Scientist: The target is the flagellar protein FliT from Aeromonadaceae, with this sequence: MTPLDELSELDTRLLAALQQPDSLEPGWLDQQLARRAALLARVIEQAQVSAEQASELVARSRRVKEAAEQTRQWFADRLARMQKGRRSVKAYQNIKRNQE

The starting minibinder is: MSEEERGGYTEEEREEIERLEAMIRYLDLVLDVLEEELIYIIKGIPRIFALNRVVHLGITSRRSKRRLRRAYRRYRRALRRYERAMRRLNAA

Co-folded model of the target and the binder:
């Protein structure tokens, strides 16, 4: 299996994991980022690839970054909803207290 | 009636907020790495095409090699920052 094939398979697993933010494990992702770095160095320094393969590598790498951005946004949105929901509950409790 | 309920979050809510905040900080570190990786890949494309043609043309740009080495060093620095940050989080 070539370094380019290994990188493609790794990126497929990365994309799948990033689409499951509630199951994402930082330790596993750490290992994938380290392995990705080693494979990228080999591909760029040693592998001969077609123009199509190079375009696919760039496009796929953008998709990985975009998926990570979307995963971050998922956590940010969840955090904001928890904080927003808490403010609404507090405002309601203050209204009920004042009506007594 | 608990004053904590009027002014703050429950224990469970606080723990979840902290977990979400930690994941956001972690993913910011990941995105820093992925940004530098993408830059490294993009700057590597001329070298990939040059290697594909090196037997045919016998040419590899010295400027392209310097730019690629710089991009690789930036990428490696981003990885080291990420690894250092992760060690601090795991030590806590």
């Amino acid at each position: 299996m070539t370094p380019l094939d290994e990188l493609s398979e790794l990126d497929t697993r990365l994309l799948a994991a990033l689409q499951q933010p509630d199951s994402l494990e930082p330790g596993w992702l750490d290992q994938q980022l380290a392995r990705r770095a080693a494979l990228l160095a080999r591909v760029i320094e040693q592998a001969q690839v077609s123009a199509e393969q190079a375009s696919e590598l760039v496009a796929r790498s953008r998709r990985v970054k975009e998926a990570a951005e979307q995963t971050r946004q998922w956590f940010a949105d969840r955090l904001a909803r928890m904080q927003k929901g808490r403010r609404s509950v507090k405002a309601y409790q203050n209204i009920k207290r004042n009506q007594e | 009636m608990s004053e904590e309920e009027r002014g703050g979050y429950t224990e469970e809510e606080r723990e979840e907020i902290e977990r979400l905040e930690a994941m956001i900080r972690y993913l910011d570190l990941v995105l820093d790495v992925l940004e530098e990786e993408l830059i490294y890949i993009i700057k590597g494309i001329p070298r990939i095409f040059a290697l594909n043609r090196v037997v045919h043309l016998g040419i590899t740009s010295r400027r392209s090699k310097r730019r690629l080495r710089r991009a690789y060093r930036r990428y490696r620095r981003a990885l080291r920052r990420y690894e250092r940050a992760m060690r601090r989080l795991n030590a806590a």

All structures and changes in binding here are computed, not measured.

If we swap in I17V, Y26F and F49M, all on the binder's second helix, does it hold onto FliT any differently?

Colleague: Not really; the predicted hold is the same. V17 still rests against FliT's L79 and M82, and M49 against its A51 and A54. F26 keeps the ring on FliT's P26 and L29 but, lacking a hydroxyl, gives up hydrogen bonds to the P26 backbone and D30. The starting design remains the parent.

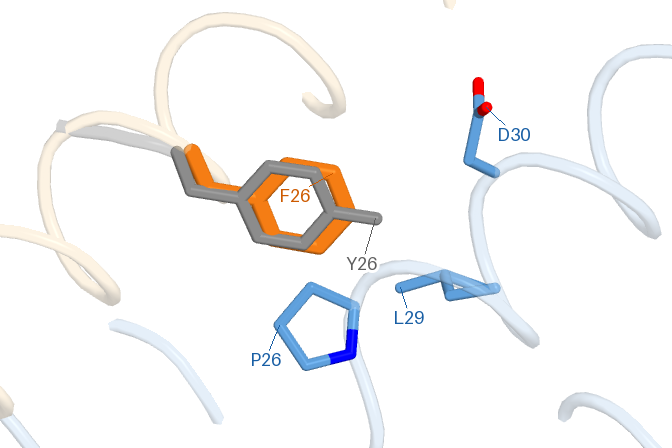
Y26F beside FliT's P26, L29 and D30, with the old side chain gray, the new one orange and target residues blue. In every panel, a dashed line is a polar contact in that particular model; the discussion ignores those that don't recur across predictions.

Scientist: Relative to the parent, is the mutant with Y40F, I41Y and R76I a tighter or a looser binder?

Colleague: Neither; predicted affinity matches. F40 touches FliT's L40 as well as I44, and Y41 adds FliT's S61 to the L40, L57 and V58 that isoleucine covers. Position 76, on the third helix, has no lasting contact either way.

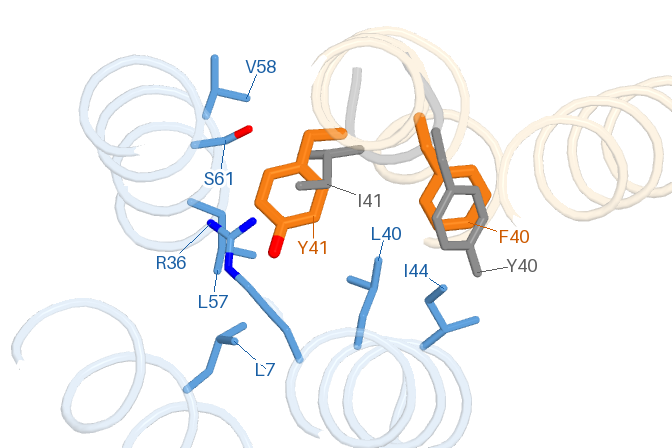
I41Y and Y40F with FliT's L40, I44, L57, V58 and S61.

Scientist: Does G7Y with Y26F bind less or more avidly?

Colleague: Equally avidly, by prediction. Position 7, in the first helix, only grazes FliT's K90 as either residue. F26 again loses the hydrogen bonds and keeps the ring contacts, which suggests the hydroxyl is dispensable in this parent.

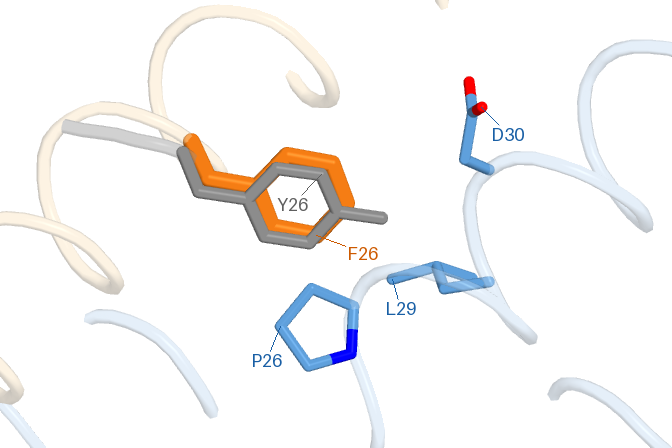
Y26F with FliT's P26, L29 and D30.

Scientist: Do E5R, M23Y and Y40R improve affinity?

Colleague: No, computed affinity is steady. Position 5 stays off the interface. Y23 keeps methionine's contacts with FliT's P26 and F75 and adds a hydrogen bond to its L24 backbone, while R40 largely lets go of FliT's I44. A gain and a loss may cancel, or both may matter little.

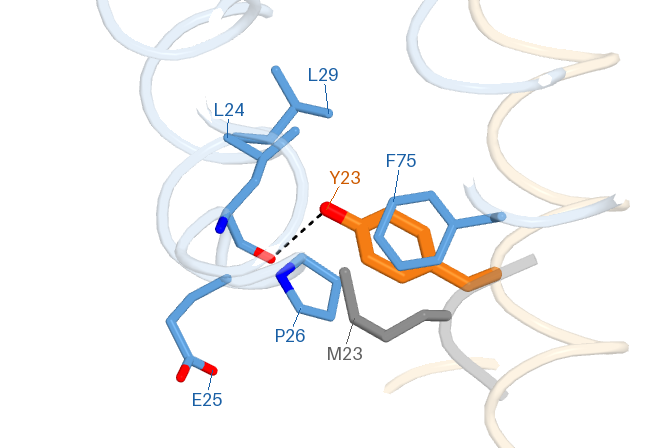
M23Y with FliT's L24, P26 and F75.

Scientist: With L20V, L27W and L34M, does the hold change?

Colleague: Not in the prediction. V20 keeps FliT's F75, R78 and L79, and M34 adds its A68 to V64 and K65. The large W27 ring reaches beyond FliT's T71, R72 and F75 to L18, L24, L29 and A68. There is room for bulk here, but the wider contact brings no net gain.

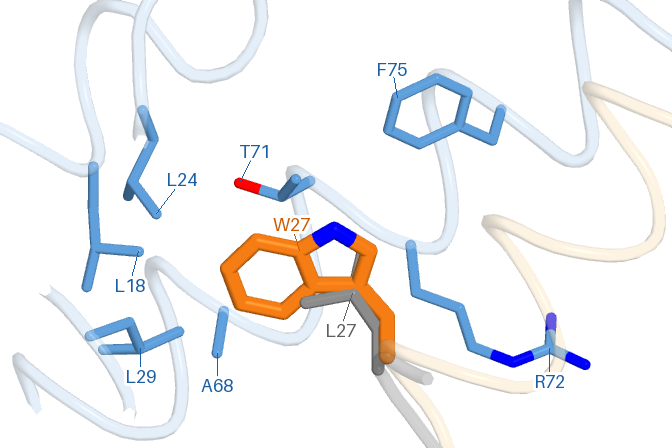
L27W among FliT's L18, L24, L29, A68, T71, R72 and F75.

Scientist: Is the E16K, E37R and I48V mutant tighter or looser?

Colleague: Neither, as modelled. The charge reversals at 16 and 37 remove salt bridges to FliT's R78 and R36, respectively, and V48 shifts from FliT's I44 and V49 to A54. Those bridges seem to contribute little, as is common where water competes for the charges.

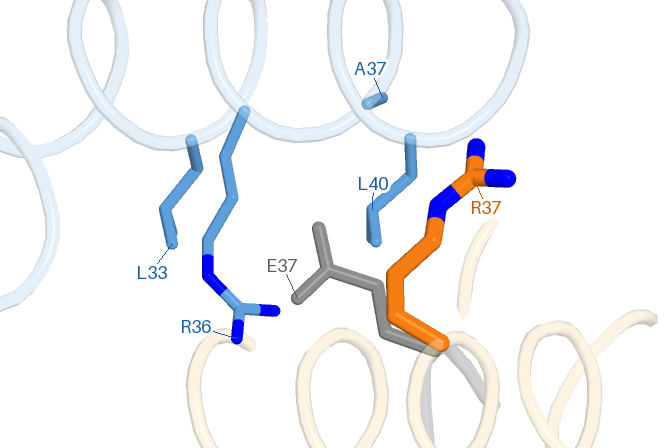
E37R with FliT's L33, R36, A37 and L40.

Scientist: How avidly does the mutant with E13Y, I41F and F49V bind?

Colleague: It is expected to bind as avidly as the parent. Y13 trades a salt bridge with FliT's R86 for packing along M82, G85, R86 and V89. F41 exchanges FliT's V58 for S61, and the shorter V49 keeps FliT's A51 but loses A54.

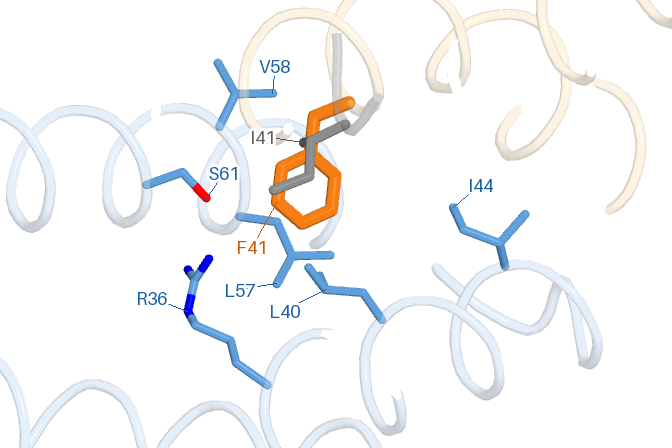
I41F with FliT's L40, L57, V58 and S61.

Scientist: Could you tell me whether L20I, E37A and F49L improve affinity?

Colleague: Yes, predicted affinity improves, and this mutant becomes the parent. I20 meets the same FliT residues as leucine, F75, R78 and L79. The binder's new A37 loses the salt bridge and only brushes FliT's R36 and L40, while L49 slips off FliT's A51 and A54. Elsewhere, the binder's I48 gains FliT's A47, and its Y75 gains I44. A small, helix-favoring alanine may let the helices settle differently, but the contacts offer no clear explanation, and no substitution can be credited alone.

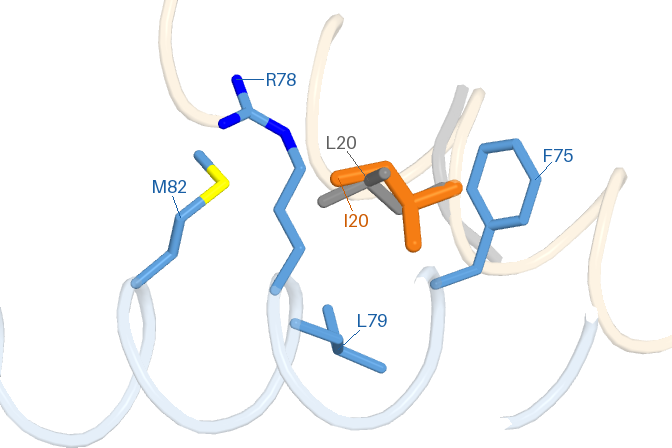
L20I with FliT's F75, R78, L79 and M82.

Scientist: If we put Y40F, I48L and Y82R into that parent, does it hold on differently?

Colleague: Yes, it is predicted to lose hold. F40 adds FliT's A41, and L48 moves from FliT's A47 to V43, I44 and V49. On the third helix, R82 abandons the tyrosine's packing against FliT's A37 and L40 for a salt bridge with D30. The binder's Y26 also comes away from FliT's P26 and L29. Losing these nonpolar contacts may outweigh the new charge pair.

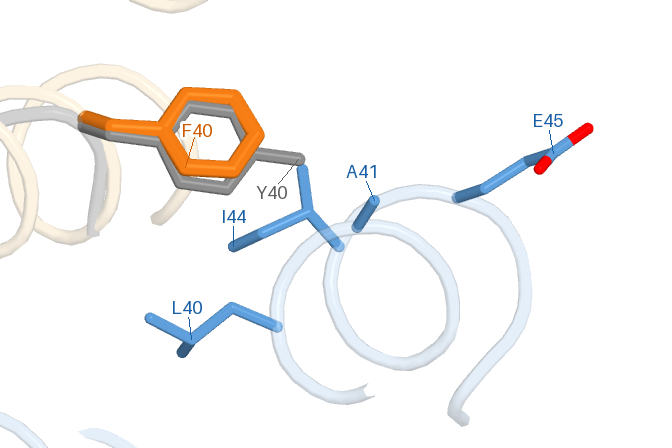
Y40F with FliT's L40, A41, I44 and E45.

Scientist: Is Y9E with Y26F tighter or looser than the parent?

Colleague: Looser, by prediction. In the loop after the first helix, E9 loses the tyrosine's contact with FliT's R86 and forms no salt bridge in its place. F26 loses both its hydrogen bonding and its packing on FliT's D30. Since Y26F is tolerated in the starting design, the cost may come from Y9E, the pairing or the changed parent.

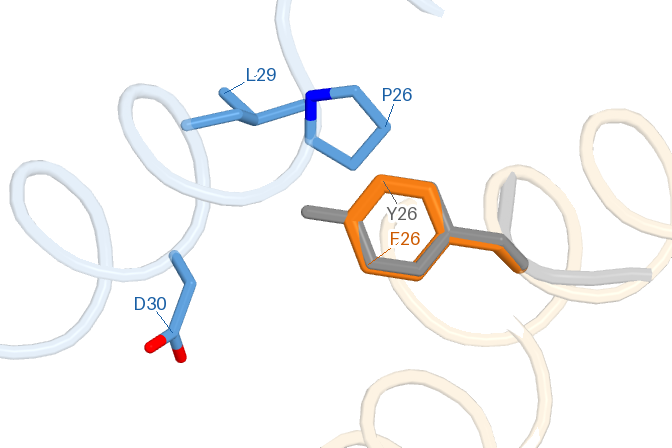
Y26F near FliT's P26, L29 and D30.

Scientist: Does Y9E with D28G bind less or more avidly?

Colleague: Equally avidly, in the model. E9 again leaves FliT's R86, so that loss alone seems an unlikely cause of the previous drop. G28 gives up packing and a salt bridge with FliT's R72, although the backbone of the binder's I24 picks up a hydrogen bond to that arginine, perhaps compensating.

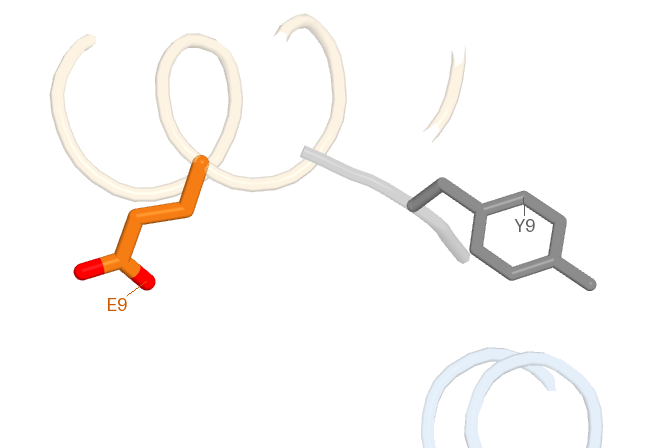
Y9E, with the old binder laid onto the new pose and no target residue near enough to draw.

Scientist: Do I20N and M23V improve affinity?

Colleague: No, predicted affinity drops sharply. N20 leaves FliT's F75 and R78, touching L79 and M82 instead. V23 keeps FliT's F75 but no longer reaches P26, and the binder's Y26 loses its hydrogen bonds. A polar amide probably suits this greasy patch poorly, given that leucine, isoleucine and valine all fit at 20. The shorter side chain at 23 may share the blame.

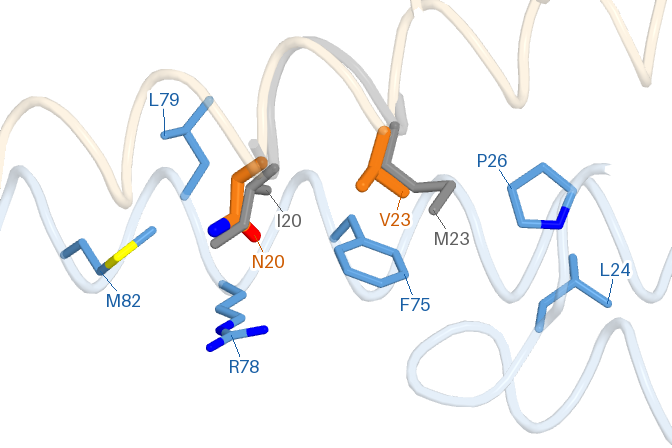
I20N and M23V with FliT's P26, F75, R78, L79 and M82.

Scientist: Does swapping in V30Y and L89Y alter the hold?

Colleague: Not really; the computed hold is unchanged. Y30 keeps FliT's L29 and L33 and adds a hydrogen bond to the L29 backbone. Near the end of the third helix, Y89 turns glancing contacts into packing on FliT's L33 and a hydrogen bond to D30. Such bonds may only replace ones made with water.

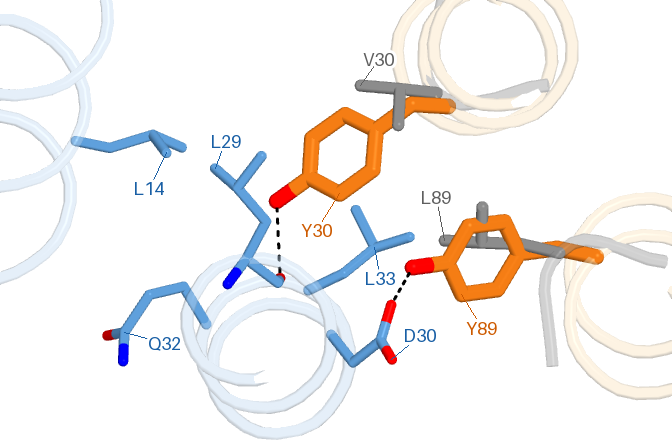
V30Y and L89Y with FliT's L29, D30 and L33.

Scientist: Is the Y9E, R47F and M86L mutant tighter or looser?

Colleague: Neither, according to the prediction. E9 again sits clear of FliT's R86. F47 loses the arginine's hydrogen bonds to the backbone of FliT's I44 and E45 and finds no stable partner. L86 only skims FliT's L33 and A37, where methionine lies against L33 and A34. These contacts appear expendable.

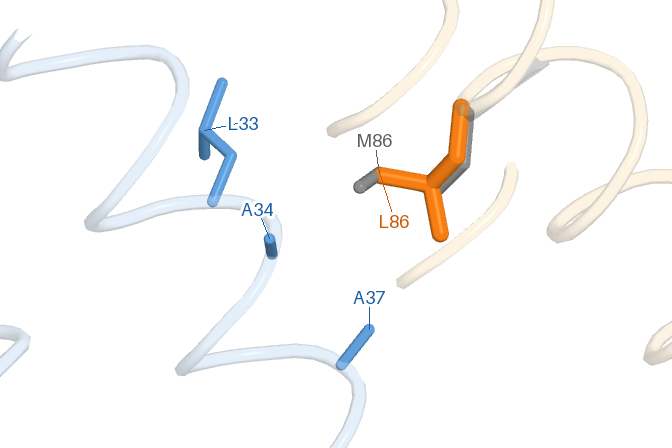
M86L with FliT's L33, A34 and A37.

Scientist: And does I45S with R47F bind less or more avidly?

Colleague: Equally avidly, as modelled. The small, polar S45 loses isoleucine's contact with FliT's A54, and F47 again makes no lasting contact. This stretch of the second helix seems forgiving.

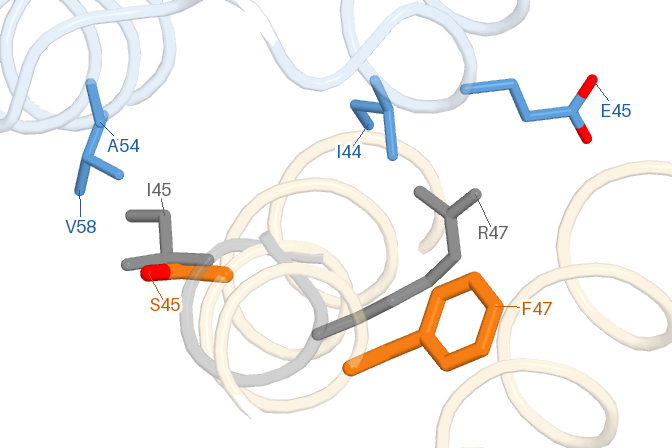
R47F and I45S with FliT's I44, E45, A54 and V58.

Scientist: Is affinity improved by A37V with Y40F?

Colleague: No, computed affinity falls steeply. V37, like alanine, hardly meets FliT's R36 and L40. F40 keeps FliT's I44 but loses L40, which the binder's Y82 also leaves, and the binder's I48 loses FliT's A47. These changes look modest for so large a drop. Valine branches close to the backbone and may disturb the helix or its seating, whereas glutamate and arginine, tolerated at 37 in the starting design, are flexible. But Y40F appears in both weakened mutants involving position 40, so it may contribute despite being tolerated earlier.

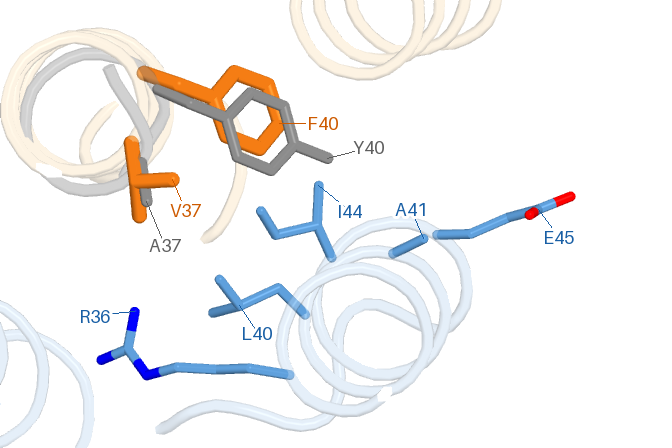
Y40F and A37V with FliT's R36, L40, A41 and I44.

Scientist: If we swap in Y26H and L31R, is the hold any different?

Colleague: Not really; it is predicted to stay the same. H26 keeps a hydrogen bond to FliT's D30 but loses the ring packing and the bond to the P26 backbone. R31 keeps FliT's E69, loses A68 and brings a like charge near R72. The binder's L34, I48 and L89 gain contacts, which might offset this, though the tolerance is hard to explain.

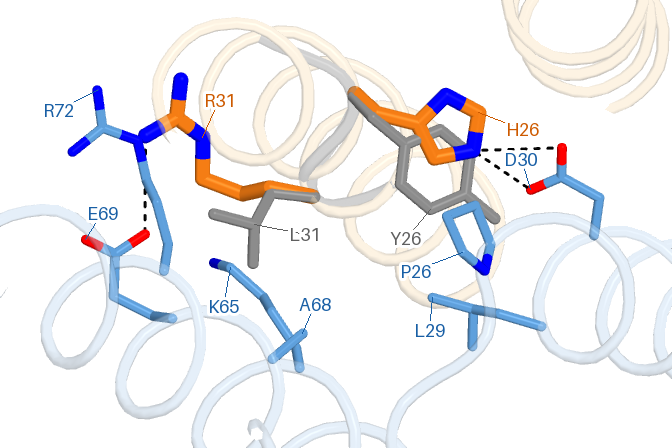
Y26H and L31R with FliT's P26, D30, A68, E69 and R72.

Scientist: Is R47Y with L49F tighter or looser than the parent?

Colleague: Tighter, by prediction, so it becomes the new parent. Y47 replaces the arginine's backbone hydrogen bonds with ring packing on FliT's I44. F49, the starting residue restored, regains FliT's A51, and the binder's N52 forms a hydrogen bond to FliT's A47 backbone. The rings may anchor this end of the helix together. Phenylalanine at 47 shows neither the contact nor a gain, so aromaticity there seems insufficient by itself, and we cannot divide the credit.

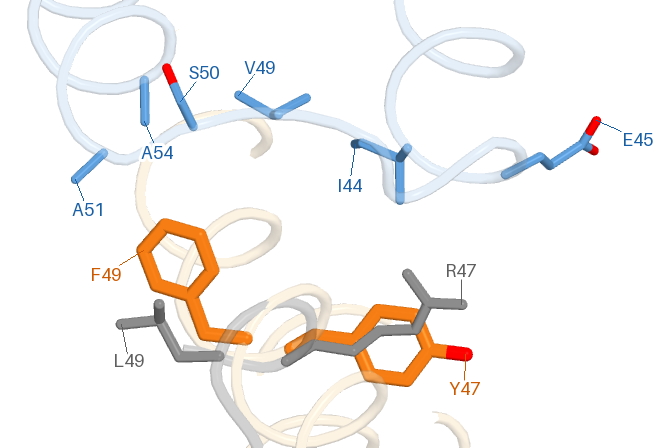
R47Y and L49F with FliT's I44, E45, V49, A51 and A54.

Scientist: Does I20V with L31F bind less or more avidly than that parent?

Colleague: Equally avidly, in the prediction, so the parent stays. V20 loses FliT's R78 but keeps the hydrophobic F75 and L79, probably the contacts that matter more. F31 moves from FliT's A68 and R72 to K65, retaining E69.

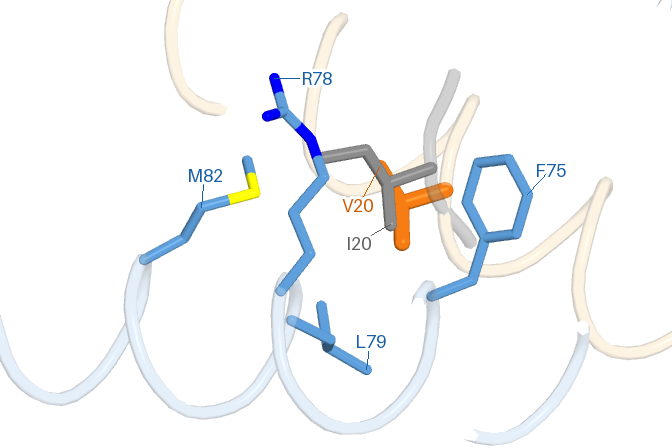
I20V with FliT's F75, R78, L79 and M82.

Scientist: Which design is best overall?

Colleague: The current parent, which differs from the start by L20I, E37A and R47Y, with position 49 back to phenylalanine. It is predicted to bind far better than the start, with a confidently modelled interface. Its sequence is: MSEEERGGYTEEEREEIERIEAMIRYLDLVLDVLEEALIYIIKGIPYIFALNRVVHLGITSRRSKRRLRRAYRRYRRALRRYERAMRRLNAA

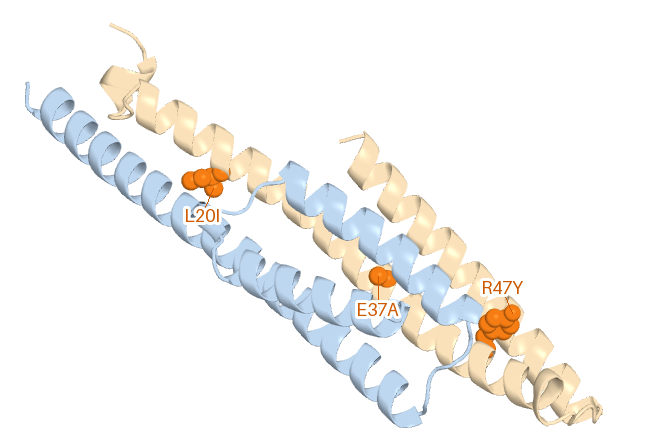
The final complex, with FliT pale blue, the binder pale orange and side chains that differ from the start as orange spheres.

Scientist: So what does FliT want from a binder?

Colleague: The predictions favor a long helix laying nonpolar side chains along FliT's helices. The binder's I17, I20, M23, I24 and L27 cover the patch around FliT's F75 and L79. Position 20 suits an aliphatic residue, and 23 accepts methionine or tyrosine. Further along, the binder's V30, L31, L34, L38 and I41 continue the stripe, and larger side chains are tolerated at 27, 30, 31 and 41 without a gain.

The favored design has alanine at 37, tyrosines at 40 and 47 against FliT's I44, and phenylalanine at 49 against FliT's A51. It keeps Y26 by FliT's P26 and D30, and Y82 on FliT's A37 and L40. The salt bridges from 13, 16, 28 and 37 appear dispensable, and extra hydrogen bonds alone promise little.

Above all, the predictions argue against I20N with M23V, and A37V with Y40F. They also disfavor Y82R with Y40F and I48L, and Y9E with Y26F. Each warning applies to the combination, since none of these substitutions is assessed alone.